Mutations in a minibinder against Clostridium FliT

The starting design was a 92-residue minibinder that lay against the helices of the flagellar protein FliT from Clostridium. No structure or outcome described here was measured; all were inferred from computed predictions.

Target sequence: MNYKEEAIKIELKLIELLKEEKFEEFDSHLEKREAFYKEYSEYSFEEAKEFFNSKEFKNYQNNLKQIYTKKNSEIKAELNRIANLKRANQGYQNSVVANNMFLNKKI

Starting design: MEEVILLMMGIRANPLGPFGFFLPIPIDKEFFDNLEEIKEKIEEGLEDIEEFEEEVNEEIKDPKKKKEKLDALDEFRENLEFIAEKLDIELD

Predicted starting complex, target first:
């Protein structure tokens, strides 16, 4: 087995899983990653150390961080939007000032 | 070698990993909780809409007022469904 080639496949799969929003599979795949890098380090410590310090590995980590940050921000924004929609509808159904609710939805 | 053993112990529990070069925080329980909360709140909203529709149909006699309230509920439904589509959330 070429450990470096397999490590690259693992990192690319993590990136793919985040992009596809398969977050439970992402978490599960991190466990496989830990077991793999343990084996890699035991097989060839110096090669594993060189890979972890490589620009390529750092780029994978930066890419994962960017995707995660964007997804997390989107989720928080949509939670706020749902709360606003629910408040607007409750006010409309219960109140005499229905038009003001729907003016806010255009923002 | 003890160094290898210590590195293995650090991979998952240390966000920087055995060599200090890992994701800052790849998994966060808050992240998953927020995703599930979005789904739950959309489903709750859709159920509330169904209840409001029943009340409007049963209790509002004026056809113009009835239509206005039902149209508002349709808009609310459309907005919830758009959020689910935007975030690729399957509703069941």
């Amino acid at each position: 087995m070429n450990y470096k080639e397999e490590a690259i496949k693992i990192e690319l799969k993590l990136i793919e899983l985040l992009k596809e929003e398969k977050f439970e599979e992402f978490d599960s795949h991190l466990e496989k990653r830990e077991a793999f890098y343990k084996e890699y380090s035991e097989y060839s410590f110096e090669e594993a150390k060189e890979f972890f310090n490589s620009k390529e590995f750092k780029n994978y980590q930066n890419n994962l961080k960017q995707i995660y940050t964007k997804k997390n921000s989107e989720i928080k924004a949509e939670l706020n939007r749902i709360a606003n929609l629910k408040r607007a509808n409750q006010g409309y159904q219960n109140s005499v000032v229905a038009n003001n609710m729907f003016l806010n939805k255009k923002i | 070698m003890e160094e290898v053993i210590l590195l293995m112990m650090g991979i998952r529990a240390n966000p920087l990993g055995p060599f200090g070069f890992f994701l800052p925080i790849p998994i966060d329980k808050e992240f998953f909780d927020n995703l599930e909360e979005i789904k739950e709140k959309i489903e709750e909203g859709l159920e509330d809409i169904e209840e409001f529709e029943e009340e409007v149909n049963e209790e509002i006699k004026d056809p113009k007022k009835k239509k206005e309230k039902l149209d508002a509920l349709d808009e609310f439904r459309e907005n919830l469904e758009f959020i689910a589509e935007k975030l690729d959330i399957e509703l069941d």

A binder loop rested on target F26, L30, F52 and F57. The binder's second helix covered target F23, Y68, I75, L79 and I82, and its third ran from target E78 to Q93. These largely hydrophobic contacts were flanked by salt bridges to target E78 and K86. Each step made one mutation in the binder and was compared with the reference, the best design up to that point.

1. I83M replaced a third-helix isoleucine that lay against target E78 and I82. The variant ranked lower than the starting design and was dropped. It could not be placed on the target with confidence. Methionine is also hydrophobic, but its longer, more flexible chain may have fitted less well than branched isoleucine.

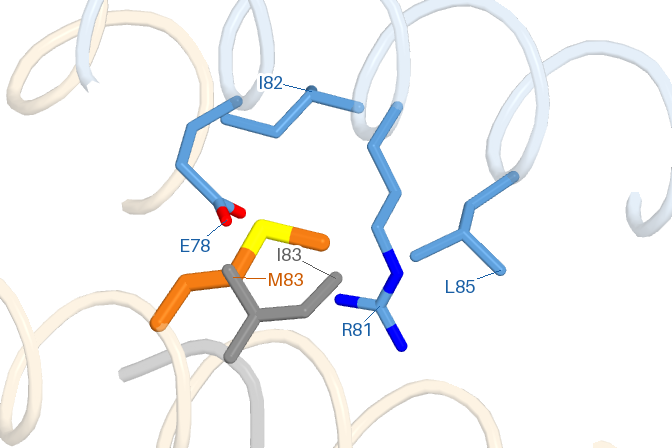
I83M beside target E78, R81, I82 and L85, with the old side chain in gray, the new one in orange and target residues in blue. The close-ups each come from a single predicted structure, whose polar contacts are dashed; a bond that most other predictions lack is treated as absent in the text.

2. F76Y added a hydroxyl to a third-helix ring that contacted target L85, K86 and N89. It scored above the starting design and became the reference. Tyrosine kept those neighbors while the pose shifted, bringing binder P24 onto target L30 and taking binder F52 off target Q93. The hydroxyl may have suited this partly polar site, although no new hydrogen bond appeared.

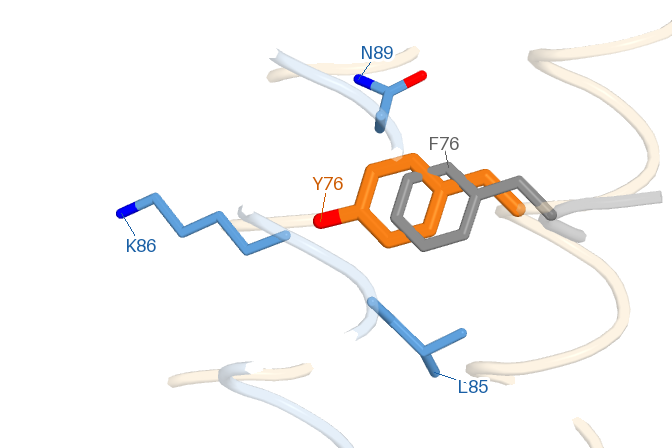
F76Y with target L85, K86 and N89.

3. L35Y changed a second-helix leucine nestled against target F23 and I75. The design fell far below the reference and was discarded. No reliable pose emerged, perhaps because this hydrophobic patch accommodated a polar hydroxyl poorly.

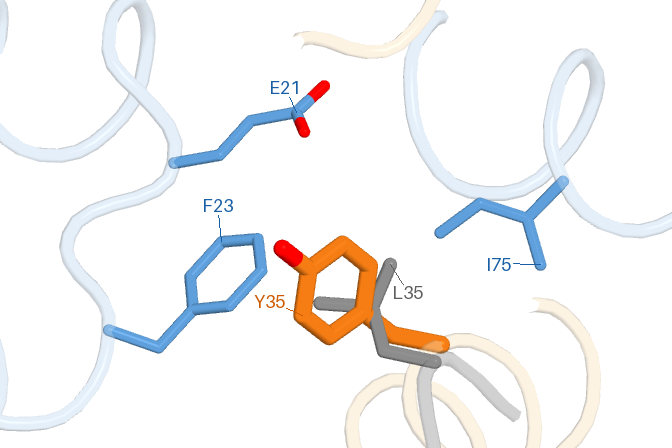
L35Y near target E21, F23 and I75.

4. L35D put aspartate in place of the same leucine, between target F23 and I75. This too ranked far lower, and leucine stayed. The binder's placement was again uncertain. A short, charged side chain would give up hydrophobic contact and be costly to shield from water.

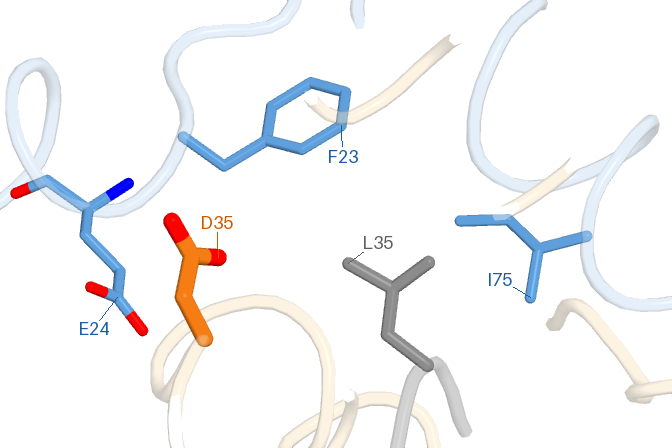
L35D, laid onto the earlier design's pose, with target F23, E24 and I75.

5. D28S altered a loop aspartate that was hydrogen-bonded to target Y68. It scored about level with the reference and was not adopted. Residue 28 now bonded to Y68 through its backbone. In the shifted pose, binder L80 met target I82 and binder K69 bonded to the backbone of target Y92, while binder P24 left target L30. The carboxylate appeared dispensable in that design.

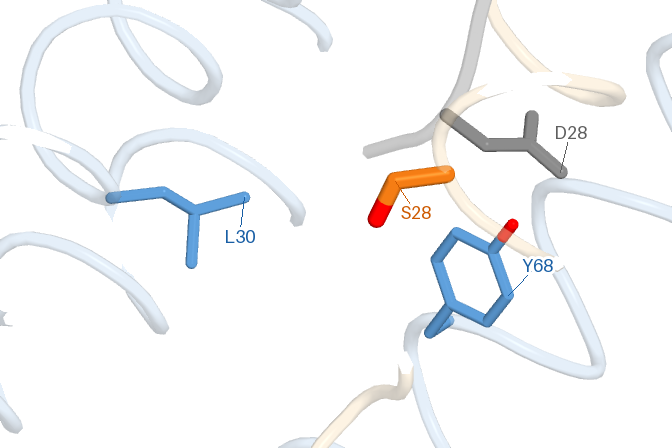
D28S with target L30 and Y68.

6. P24E exchanged a loop proline that rested on target L30 and R33. The result ranked lower, so proline remained. Glutamate only grazed target R33, Q61 and K65, forming no salt bridge, and binder K69 lost its bond to the backbone of target Q93 as the pose moved. Proline restricts the backbone and may have helped shape the loop.

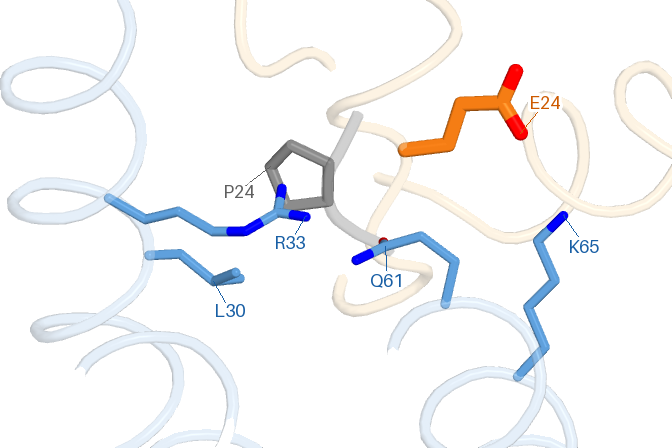
P24E among target L30, R33, Q61 and K65.

7. Y76R substituted arginine for the tyrosine lying on target L85, K86 and N89. It scored far below the reference and was set aside. The prediction did not settle on a dependable pose. Losing the ring and placing a positive charge near target K86 could both have contributed.

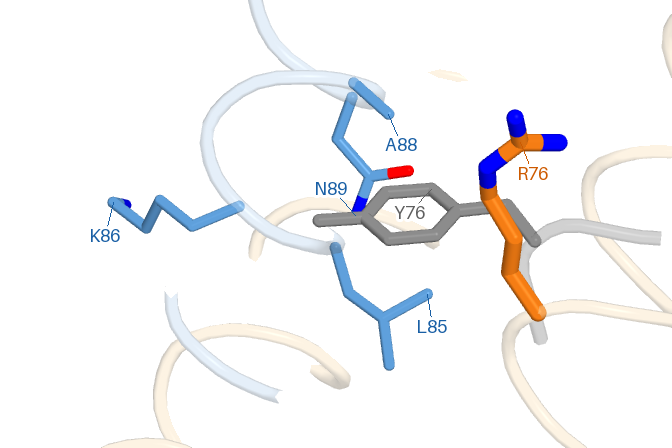
Y76R beside target L85, K86, A88 and N89.

8. F31L shrank a second-helix residue surrounded by target F23, Y68, K71, N72 and I75. The variant ranked higher and took over as the reference. Leucine retained all these neighbors, and the binder backbone at both 28 and 31 now bonded to target Y68. Binder P24 moved from target L30 to F57, while binder I83 left target E78. The smaller side chain probably let the helix seat more comfortably.

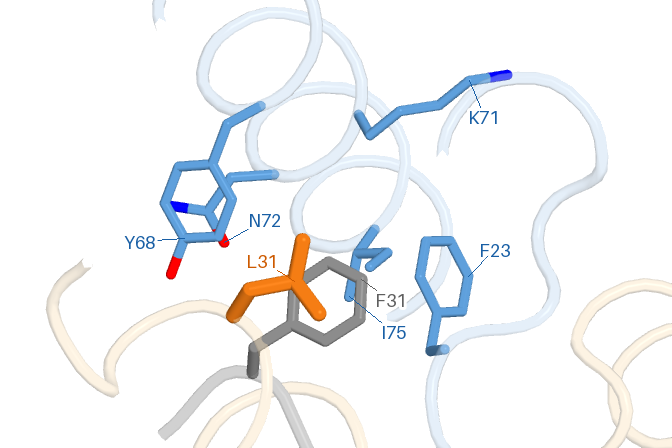
F31L with target F23, Y68, K71, N72 and I75.

9. F32L made the same exchange at the next residue, whose ring touched target F23, F26 and D27. The design scored above the reference, and the mutation was carried forward. Leucine kept F23 and D27 but no longer reached F26, and the pose shifted binder F21 off target F52. These losses did not explain the gain, though relief of crowding was possible.

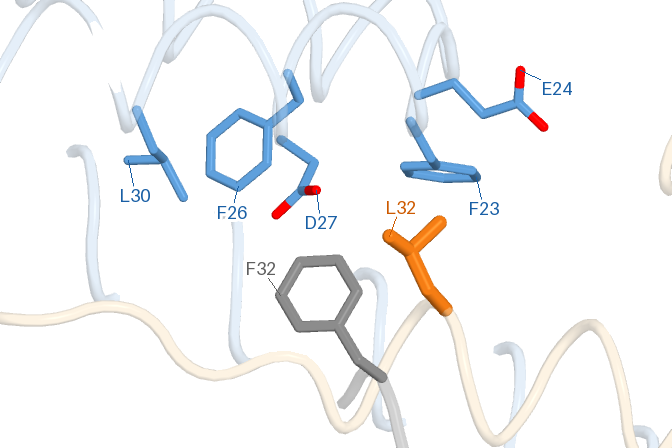
F32L near target F23, E24, F26, D27 and L30.

10. P24T returned to the loop proline, which by then lay on target Y37 and F57. Threonine ranked lower and was not kept. It merely brushed target Q61, and in the altered pose binder I25 lost its backbone hydrogen bond to target R33. As with glutamate, both the packing and the stiffness of proline may have been missed.

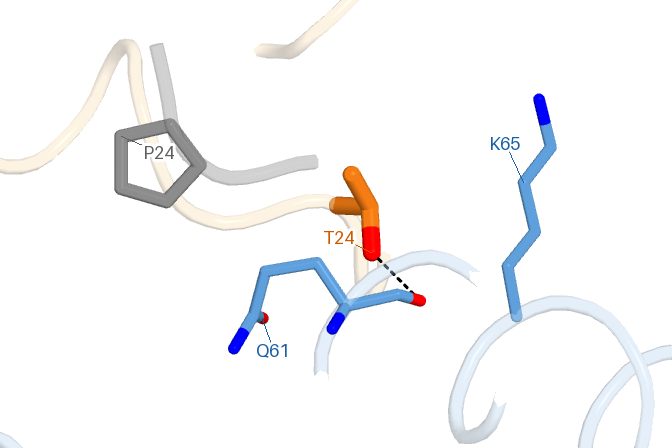
P24T with target Q61 and K65, the old binder laid onto the new pose.

11. E55I changed a second-helix glutamate that made only glancing contact with target V97. The ranking hardly moved, and the reference stood. Isoleucine settled against target N100, but a hydrophobic group beside a polar residue at the interface's edge apparently added little.

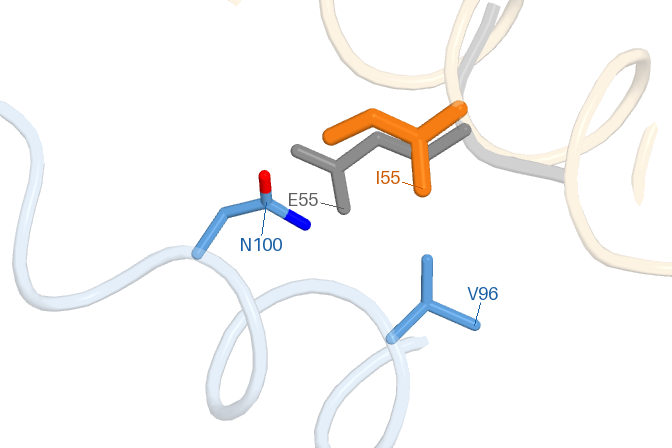
E55I with target V96 and N100, the old binder laid onto the new pose.

12. L35F placed phenylalanine where leucine met target F23 and I75. It scored much like the reference, which was retained. The ring touched target F23 and E24 in a shifted pose. Binder L32 left target F23, binder L87 moved from target E78 to I75, and binder F22 reached target K49. This suggested that polarity mattered more than size at position 35, although tyrosine and aspartate had been tried in an earlier design.

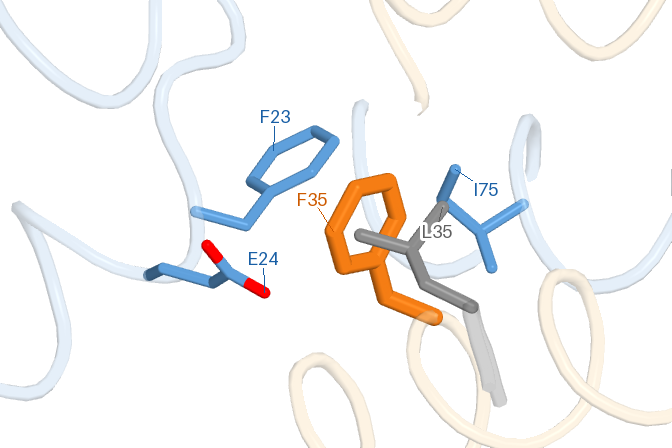
L35F with target F23, E24 and I75.

13. P24F put an aromatic ring in place of the proline on target Y37 and F57. The design ranked lower and went no further. The new residue contacted target Q61, L64, K65 and Y68, with backbone bonds to target R33 and Q61. However, the pose changed, separating binder F22 from target F52 and breaking bonds from binder I25 to target R33 and binder D28 to target Y68. The added packing seemingly could not make up for a rearranged loop.

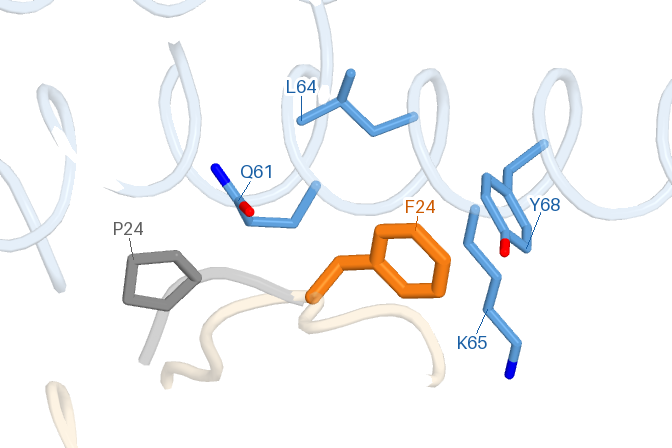
P24F with target Q61, L64, K65 and Y68, the old binder laid onto the new pose.

14. N34Y enlarged a second-helix asparagine that hydrogen-bonded to target N72 and touched target L79. It ranked far lower, leaving the reference in place. No trustworthy pose was found. Tyrosine was probably too bulky to reproduce the short polar link between the helices.

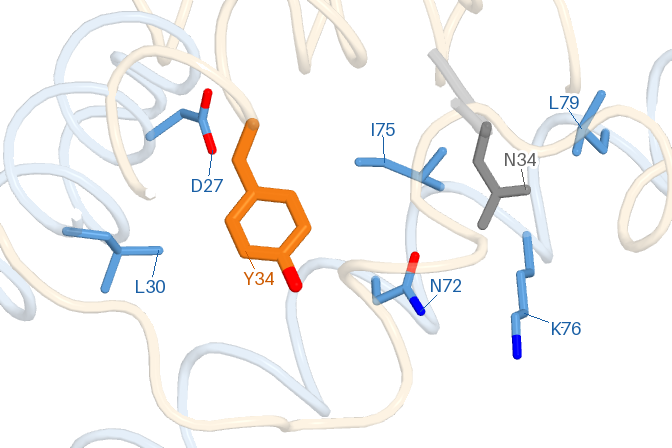
N34Y, laid onto the earlier design's pose, with target D27, L30, N72, I75, K76 and L79.

15. D28Q lengthened the loop residue that now bonded to target Y68 through both backbone and side chain. The variant scored far below the reference and was rejected. Glutamine kept the backbone bond but turned toward target D27 and L30, hydrogen-bonding to D27. Binder P24 slid from target F57 to L30, and binder I25 lost its bond to target R33. Since serine had been tolerated earlier, length seemed a likelier problem than lost charge.

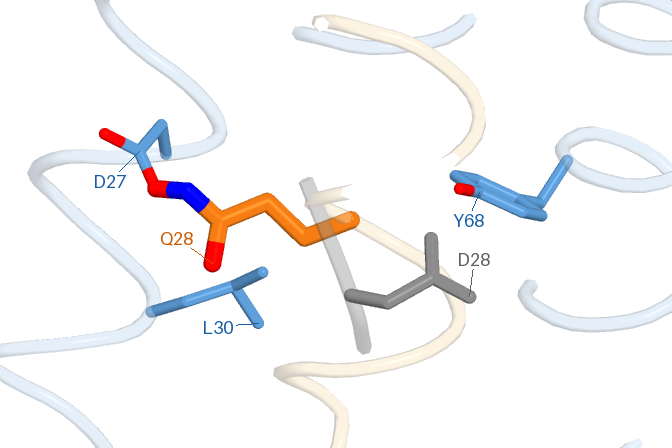
D28Q beside target D27, L30 and Y68.

16. I38V trimmed a second-helix isoleucine that lay across target I75, L79 and I82. It ranked higher and became the new reference. Valine kept only L79, while a shift in pose brought binder F22 onto target K49. The local contacts did not account for the improvement, but less bulk may have eased the fit between helices.

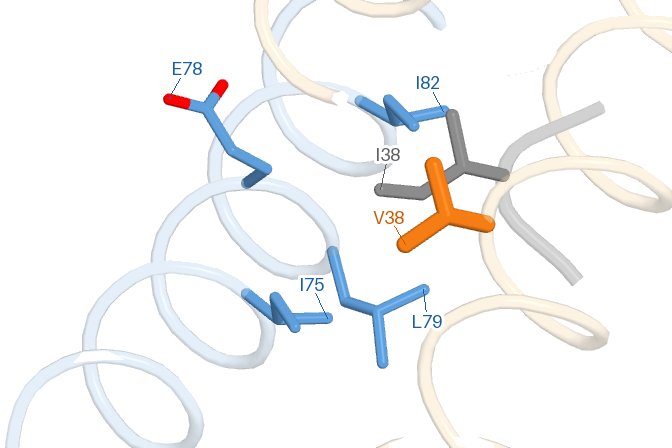
I38V with target I75, E78, L79 and I82.

17. L31F restored the original ring where leucine contacted target F23, Y68, K71, N72 and I75. The design dropped far below the reference, so leucine was kept. Phenylalanine reached target L18 and F26 and retained the backbone bond to Y68, but it left K71, and binder E30 lost contact with target N72. Together with step 8, this suggested that leucine fitted the pocket better despite its shorter reach.

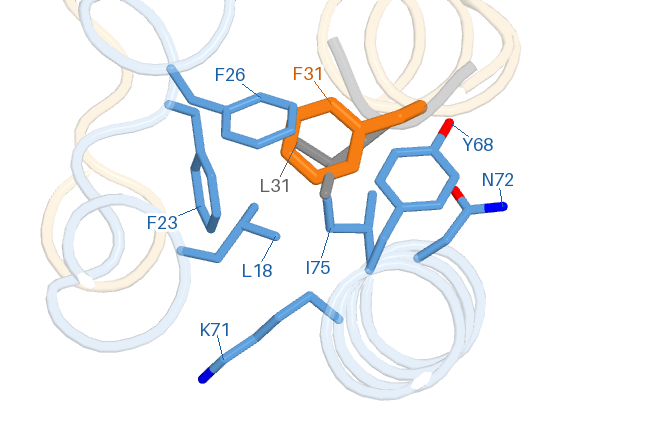
L31F among target L18, F23, F26, Y68, K71, N72 and I75.

18. F82E replaced a third-helix phenylalanine that scarcely reached target R81. It ranked about even with the reference and was not carried forward. Glutamate formed a salt bridge with R81, and binder P24 gained contact with target R33. Water competes for exposed charges, which may explain why the pairing brought no clear benefit.

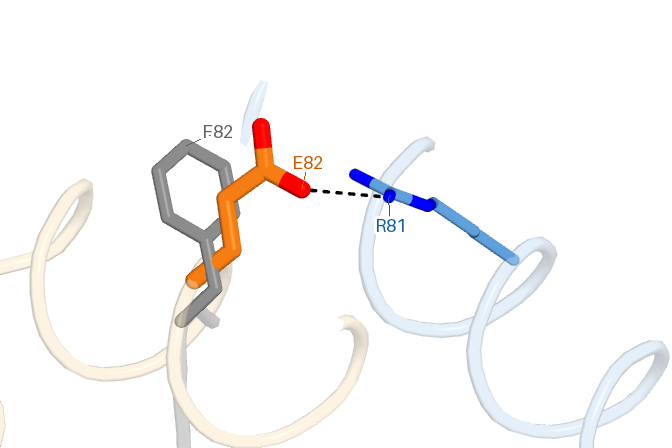
F82E with target R81.

The best design overall came from step 16 and carried F31L, F32L, I38V and F76Y. It ranked far higher than the starting design, and its interface was predicted with confidence.

Final design: MEEVILLMMGIRANPLGPFGFFLPIPIDKELLDNLEEVKEKIEEGLEDIEEFEEEVNEEIKDPKKKKEKLDALDEYRENLEFIAEKLDIELD

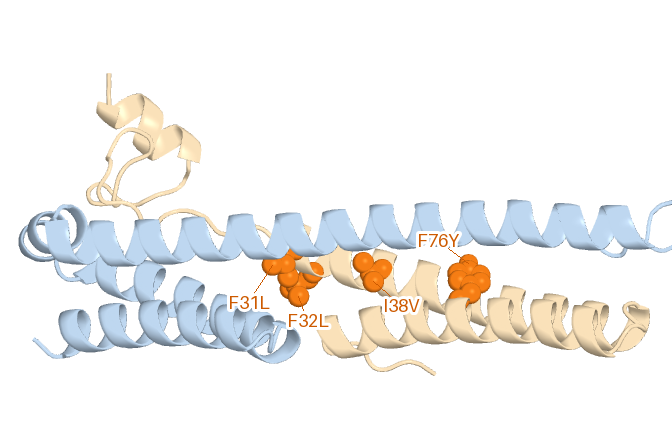
The final complex, with the target in pale blue, the binder in pale orange and side chains that differ from the start as orange spheres.

The predictions favored modestly sized hydrophobic side chains along the binder's second helix: leucine at 31 and 32 around target F23, and valine at 38 against target L79. Position 35, facing target F23 and I75, accepted leucine or phenylalanine. On the third helix, tyrosine was preferred at 76, over target L85, K86 and N89, and isoleucine at 83, beside target I82. The models also favored proline at loop position 24, a short polar residue at 28 near target Y68, and asparagine at 34 to bond with target N72.

The predictions argued against phenylalanine at 31, polar groups at 35, a bulky ring at 34, glutamine at 28, arginine at 76, methionine at 83 and every tested replacement of P24. Extra edge contacts at 55 and 82 made little difference. For predicted binding to this target, side chains that fitted their sites appeared to matter more than added contacts.